Engineer: The target is a GIY-YIG catalytic domain-containing protein from Flavobacteriaceae: MAKLEKALEEIKIYENNFRHPNLEKLEVSGLYDLFPENGTEYKIEKSWPEQWIFCGESGIYIFLDENLEIAYIGKANHFGNRFGSYFSSGVEKKCILIQNWKTIPRYVVTVAVPLTSKFENSSLEGYLLSKIVTTDNTAENKR

The starting binder is an 89-residue minibinder: GVLRLLDRLLEKFGMEGIRDVARRYFREMRSLMRQVRAEGSIDREMELFQQFLDVFDDYVDAYMEFAKENGIELTDDMHYQLFMVVKQI

The predicted pose of the binder on its target:
Amino acid sequence: MAKLEKALEEIKIYENNFRHPNLEKLEVSGLYDLFPENGTEYKIEKSWPEQWIFCGESGIYIFLDENLEIAYIGKANHFGNRFGSYFSSGVEKKCILIQNWKTIPRYVVTVAVPLTSKFENSSLEGYLLSKIVTTDNTAENKR
Amino acid sequence: GVLRLLDRLLEKFGMEGIRDVARRYFREMRSLMRQVRAEGSIDREMELFQQFLDVFDDYVDAYMEFAKENGIELTDDMHYQLFMVVKQI
């Protein structure tokens, strides 16, 4: 199983070795907590926003379990729409999971790919999945 | 049902022209979600849910493109309501 640190390392390698230096840089988000706890174990920068659907960034998202182990890597042309599709808003900034999960996501990290190069999303996703073993990605979920 | 709610929102926003396309996406999404809810294998359930999410993205792209092509200013409230009606599935 891979930790978030491995994904961050591979993103740096991809940026430095496989992207043209003139492209705008990839932007890695802070750690988002899908189920923030009031005043306890709160070690993250951000919680689930009330209306993600207005965040128009594109790129790769990484779902992490409660131990910061990588459960799933996916791509989105619009992070807000994709996360709004996965989750519903709950009380106290907690998300509601409306389907069964193999591994319950606790945290999200995004890698924003500049909109001018969003055709790159599939290549970055494929690169990361070639380097990182996740618990929930399958050979068939690269669509 | 959810299709009548969709029709009402499209009429409210002057977007009746996309009705047939939007209803086709909704029927596909309903079919996929029924399969998700009936699936006994978690791996298959998650794969079907990914397909549902892909159709959901296509629906959102469709109403955004329709609004743009027809000079309809899609406000945040309009976007939110059109998006959230899918949650009724």
């Amino acid at each position: 199983m891979a930790k978030l640190e491995k994904a961050l390392e591979e993103i740096k390698i991809y940026e430095n070795n496989f992207r043209h230096p003139n492209l705008e840089k990839l932007e890695v988000s802070g750690l988002y907590d899908l189920f923030p706890e009031n005043g306890t174990e709160y070690k993250i920068e951000k919680s689930w926003p009330e209306q993600w659907i207005f965040c128009g960034e594109s790129g790769i998202y990484i779902f992490l379990d409660e131990n910061l182990e990588i459960a799933y890597i996916g791509k989105a042309n619009h992070f807000g729409n994709r996360f709004g599709s996965y989750f519903s808003s709950g009380v106290e900034k907690k998300c509601i999971l409306i389907q069964n999960w193999k591994t319950i996501p606790r945290y999200v990290v995004t890698v924003a790919v500049p909109l001018t190069s969003k055709f790159e999303n599939s290549s970055l996703e494929g690169y990361l999945l070639s380097k990182i073993v996740t618990t929930d990605n399958t050979a068939e979920n690269k669509r | 049902g959810v299709l009548r709610l969709l029709d009402r929102l499209l009429e409210k926003f002057g977007m009746e022209g996309i009705r047939d396309v939007a209803r086709r996406y909704f029927r596909e999404m309903r079919s996929l979600m029924r399969q998700v809810r009936a699936e006994g294998s978690i791996d298959r359930e998650m794969e079907l849910f990914q397909q549902f999410l892909d159709v959901f993205d296509d629906y959102v792209d469709a109403y955004m493109e329709f609004a743009k092509e027809n000079g309809i200013e899609l406000t945040d409230d309009m976007h939110y309501q059109l998006f959230m009606v899918v949650k009724q599935i």

Where do they meet?

Analyst: Binder helix 3 lies along the target's R82, S85 and Y86 and reaches the loop from Q99 to K102. Helix 4 meets the target's I53, F54, N81 and G84. All structures and outcomes here are computed, not measured.

Engineer: Binder E45 hydrogen-bonds to the side chain and backbone of target N100. Is E to T at position 45 a downgrade from the starting design?

Analyst: Yes, a predicted downgrade. Threonine only grazes target Q99 and is probably too short to reach N100. New bonds from binder D61 to target N77 and H78 do not compensate.

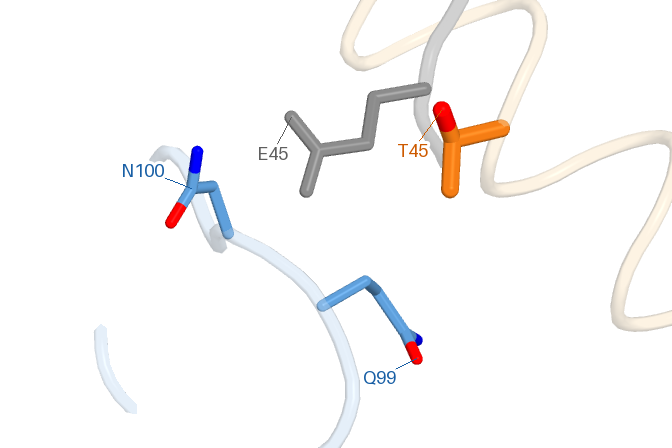
E to T at position 45 near target Q99 and N100, with the old side chain gray, the new one orange and target residues blue. In every panel, a dashed line is a polar contact in that particular model; the discussion ignores those that don't recur across predictions.

Engineer: Binder M64 has no steady target contact. What is the verdict on M to Q at position 64: tighter, looser or the same?

Analyst: Tighter, as modelled, so this becomes the running best. Glutamine makes no steady contact either, leaving the gain unexplained.

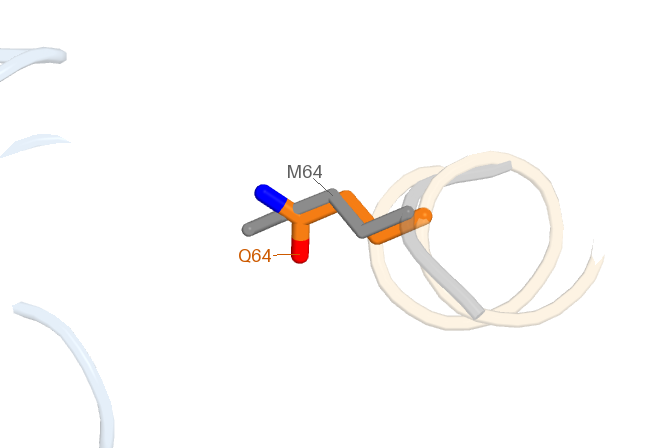
M to Q at position 64, with no target residue close enough to draw.

Engineer: Back to binder E45 and its bonds to target N100. How does E to D at position 45 rank against the running best?

Analyst: Far below it, with no reliable pose predicted. Aspartate keeps the charge but is one carbon shorter. Together with threonine, it suggests that reach matters here.

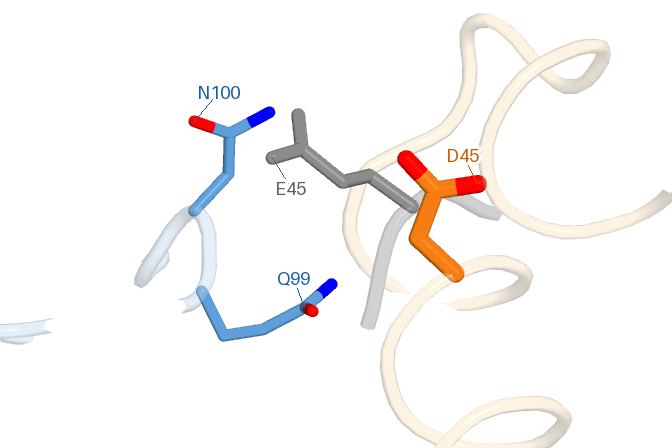
E to D at position 45, near target Q99 and N100.

Engineer: Binder D76 rests against target F54. Would you expect D to P at position 76 to help engagement?

Analyst: No, it should hinder it. Proline still touches F54, so the contacts give no explanation, though its rigid backbone might disturb helix 4.

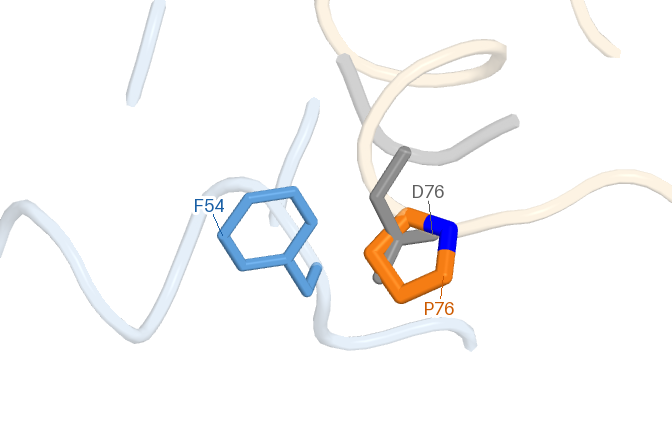
D to P at position 76, beside target F54.

Engineer: Binder D57 forms a salt bridge with target R82. Should D to E at position 57 count as a downgrade?

Analyst: No, the prediction is essentially a lateral move, and aspartate stays. Glutamate keeps the bridge and also leans on R82, so either acid seems to fit.

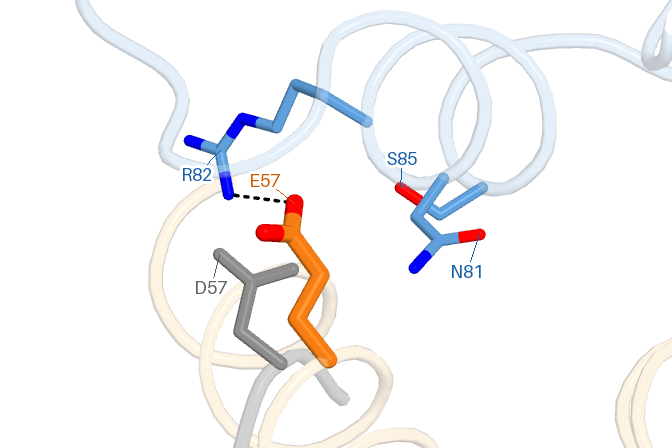
D to E at position 57, with target N81, R82 and S85.

Engineer: At that same bridge to target R82, is D to Y at position 57 tighter, looser or the same?

Analyst: Much looser in the prediction, with no trustworthy pose. Tyrosine removes the charge and adds a large ring, and either could be responsible.

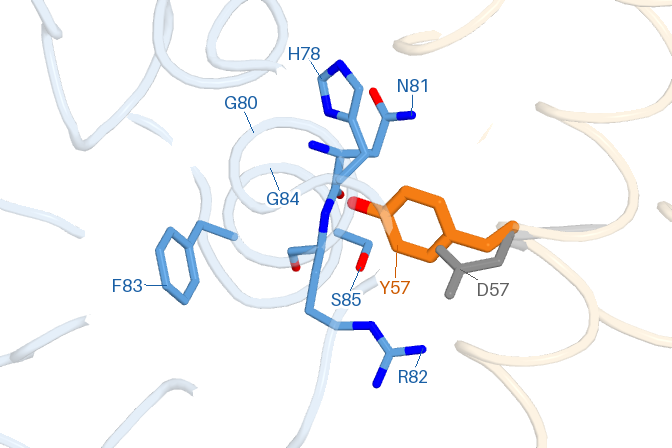
D to Y at position 57, laid onto the earlier pose near target N81, R82 and S85.

Engineer: Binder L53 nestles against target R82, S85 and Y86. Where does L to F at position 53 rank?

Analyst: Below the running best, as computed. Phenylalanine keeps those neighbors, and its backbone bonds to R82, but the pose shifts. Binder D54 gains a bridge to target K75, while binder I42, E45 and F49 lose some packing. The ring probably needs more room than this spot offers.

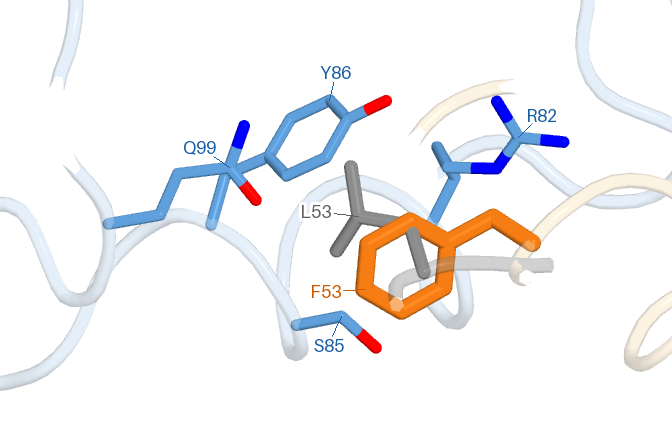
L to F at position 53, with target R82, S85, Y86 and Q99.

Engineer: Binder F49 lies against target Y86 and Q99. Would F to V at position 49 help?

Analyst: No, it is expected to hinder engagement badly. Valine keeps Q99 but loses Y86, and binder L53 comes away from target S85. A small branched side chain apparently cannot cover what the ring does.

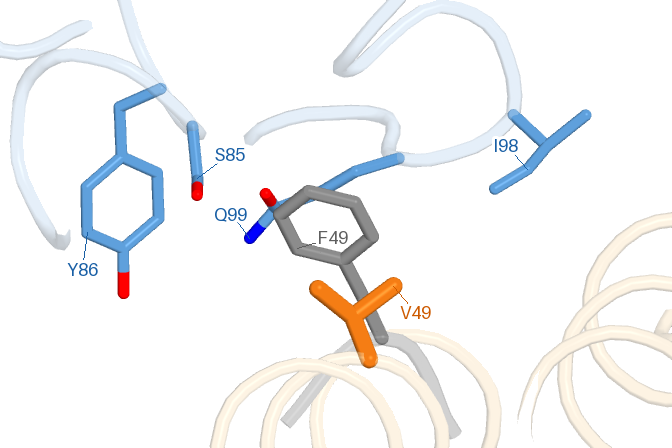
F to V at position 49, with target S85, Y86, I98 and Q99.

Engineer: Binder K87 hydrogen-bonds to the backbone of target G84 and F87. Is K to Y at position 87 a downgrade?

Analyst: Yes, a large predicted one. Tyrosine keeps those bonds and adds packing on target I98, so the contacts do not account for it. Lysine's positive charge may suit backbone carbonyls better.

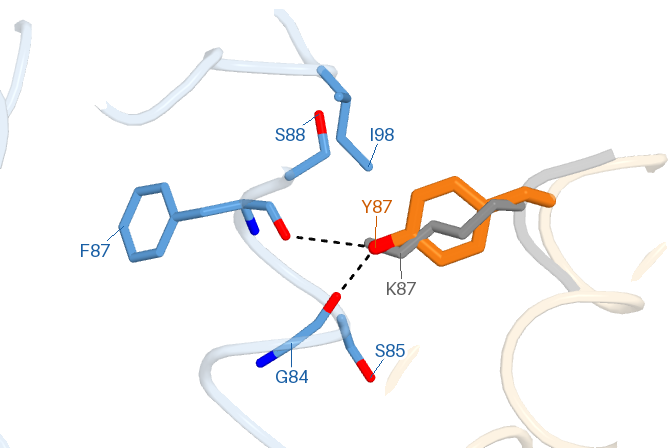
K to Y at position 87, with target G84, F87 and I98.

Engineer: Return to binder L53, against target R82, S85 and Y86. Your verdict on L to D at position 53?

Analyst: Predicted binding is much looser, and no dependable pose emerges. Despite the nearby arginine, burying a charge in place of leucine is likely costly.

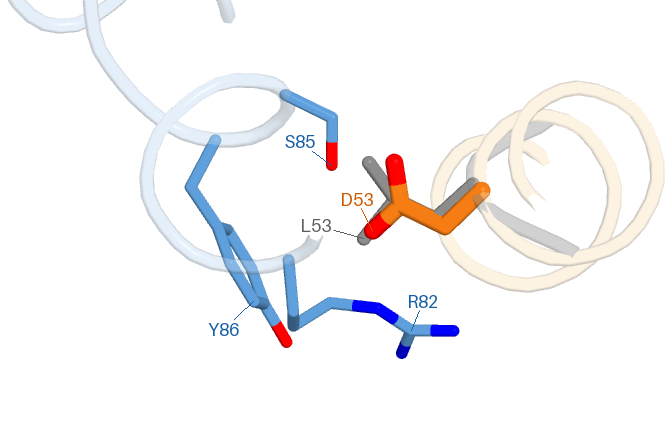
L to D at position 53, laid onto the earlier pose by target R82, S85 and Y86.

Engineer: Binder D57 still pairs with target R82. How does D to N at position 57 rank?

Analyst: Far below the running best, without a convincing modelled pose. Asparagine is nearly the same size but neutral. Since glutamate is tolerated and tyrosine is not, the negative charge looks essential.

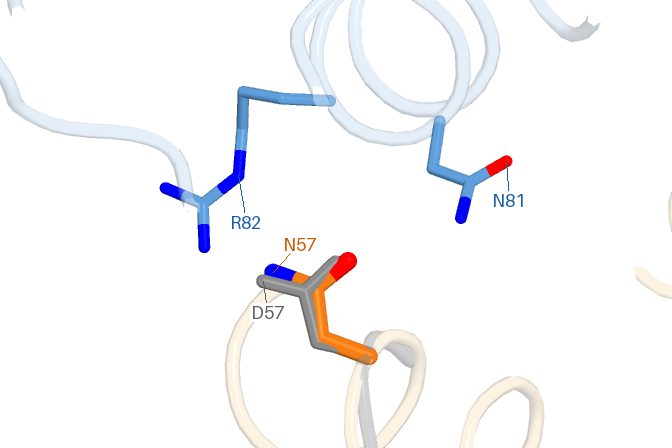
D to N at position 57, laid onto the earlier pose by target N81 and R82.

Engineer: Binder I42 sits against target N100, W101 and K102. Would you expect I to W at position 42 to help?

Analyst: No, it should hinder engagement. Tryptophan bonds to the N100 backbone and reaches target D136 and T138, but gives up W101. That wider footprint may fit the loop less snugly.

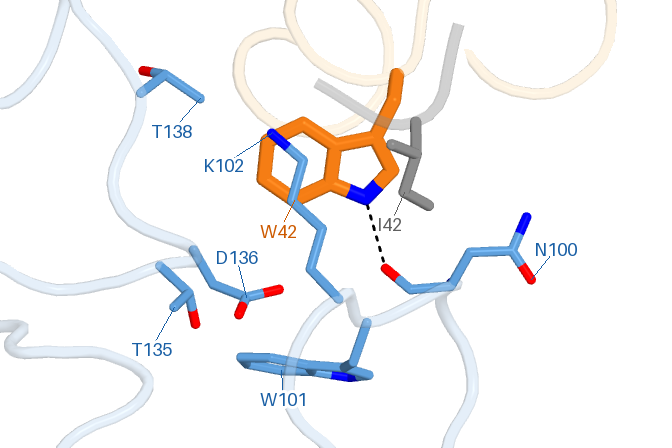
I to W at position 42, with target N100, W101, K102, D136 and T138.

Engineer: Binder V60 only brushes target N81. Is V to F at position 60 a downgrade?

Analyst: No, a predicted upgrade, and it is carried forward. The ring itself hardly touches N81, but binder F56 now packs there, the backbone of binder L53 bonds to target R82, and binder D57 bonds to the backbone of target N77. Some contacts go, including binder M46 with target W101 and binder K87 with target F87. The benefit seems indirect, perhaps a reseating of helix 3.

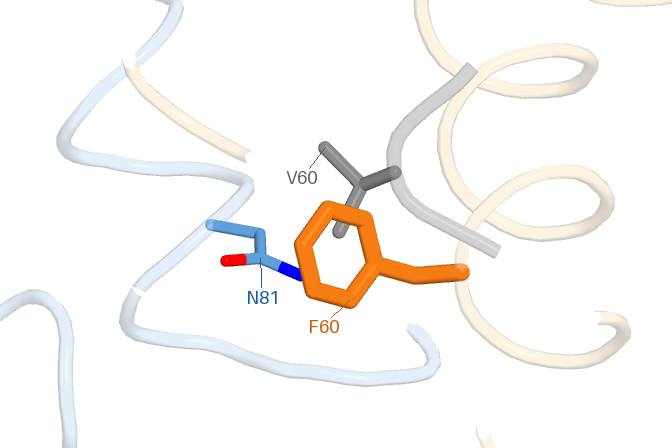
V to F at position 60, beside target N81.

Engineer: Binder M46 now rests on target K102. Is M to F at position 46 tighter, looser or the same?

Analyst: About the same, as modelled, so methionine stays. Phenylalanine trades K102 for target Y72 and W101, apparently an even exchange.

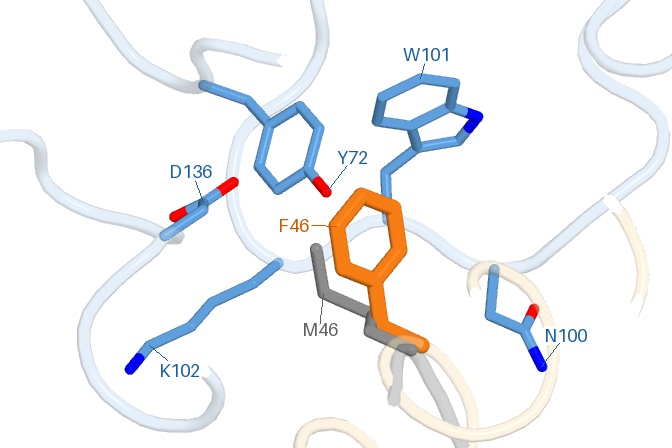
M to F at position 46, with target Y72, W101 and K102.

Engineer: Binder H79 leans on target H78 and hydrogen-bonds to target N81. Where does H to Q at position 79 rank?

Analyst: Below the running best in the prediction. Glutamine loses the bond and barely reaches H78, although binder F60 settles onto N81. Histidine's flat, polar ring probably does both jobs better.

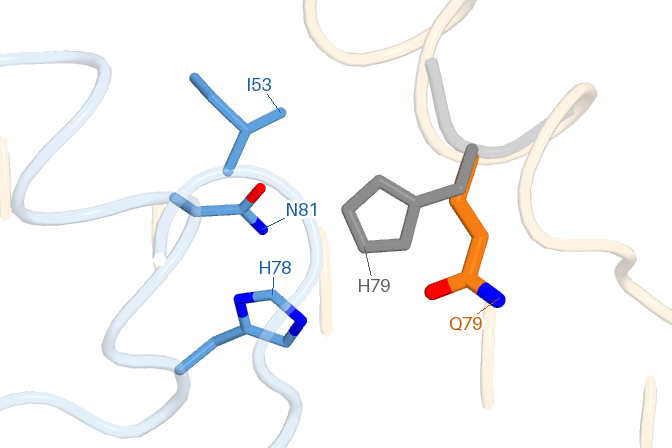
H to Q at position 79, with target I53, H78 and N81.

Engineer: Binder F56 packs against target N81. Would F to Q at position 56 help?

Analyst: Yes, it should help, and it joins the running best. Glutamine hydrogen-bonds to the N81 backbone and to target S85. Binder F49 gains packing on S85 and binder F60 on N81, while binder M46 leaves target K102. An amide likely satisfies polar groups that a ring can only cover.

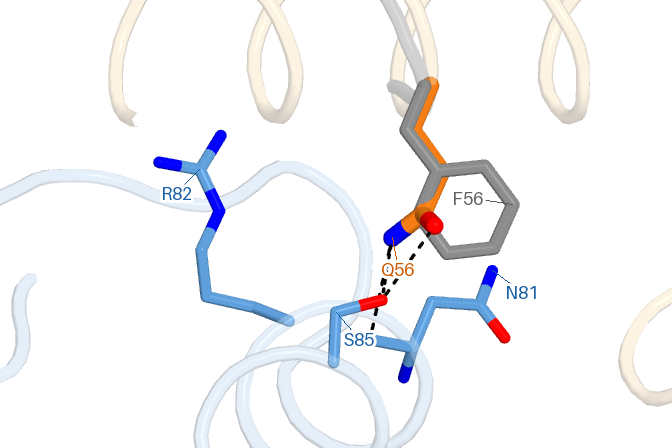
F to Q at position 56, with target N81, R82 and S85.

Engineer: Binder F83 contacts target I53, N81 and G84. Is F to T at position 83 a downgrade?

Analyst: Yes, a steep one by prediction. Threonine makes no steady contact, and binder F49, D76 and H79 also lose packing. The ring probably seats helix 4, using the flat surface that glycine leaves exposed.

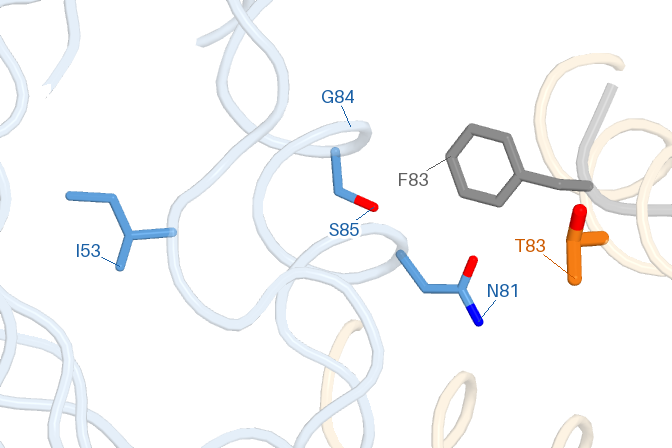
F to T at position 83, with target I53, N81, G84 and S85.

Engineer: Binder V36, in helix 2, just skims target Q99. Your verdict on V to A at position 36?

Analyst: About the same predicted binding, so valine stays. Alanine has no steady contact, suggesting that the light touch contributes little.

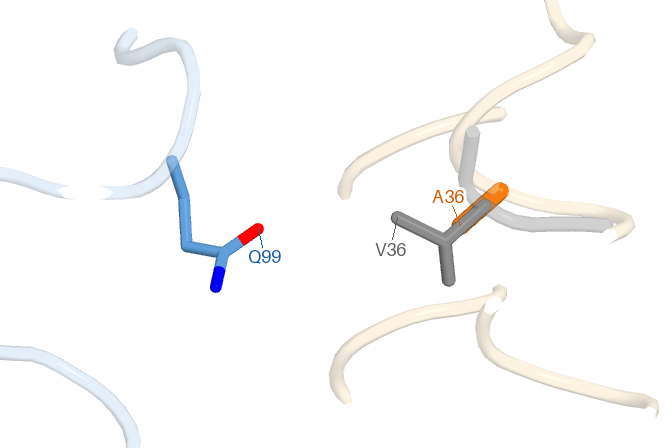
V to A at position 36, near target Q99.

Engineer: Which design is best overall?

Analyst: The one carrying the mutations M to Q at position 64, V to F at position 60 and F to Q at position 56. It is predicted to bind far better than the start, with a confidently modelled interface. Its sequence is: GVLRLLDRLLEKFGMEGIRDVARRYFREMRSLMRQVRAEGSIDREMELFQQFLDVQDDYFDAYQEFAKENGIELTDDMHYQLFMVVKQI

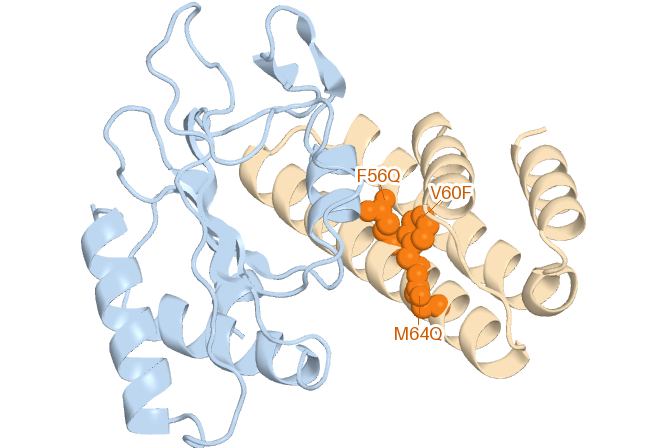
The final complex, with the target pale blue, the binder pale orange and side chains that differ from the start as orange spheres.

Engineer: So what does this target want from a binder?

Analyst: The predictions favor an acid at binder position 57 for target R82, and glutamate's reach at 45 for target N100. They favor phenylalanine at 49 against target Y86 and at 83 over target I53 and G84, with medium-sized hydrophobic side chains at 42 and 53. Around target N81, they prefer glutamine at 56, phenylalanine at 60 and histidine at 79, while lysine at 87 suits the target's G84 backbone. Glutamine at 64 is favored without a clear reason, and positions 36 and 46 tolerate the swaps tried.

They disfavor neutralizing 57, shortening 45, shrinking 49 or 83, and placing a charge at 53. Large rings at 42, 53 or 87 and proline at 76 also fare worse, even where contacts are kept or added.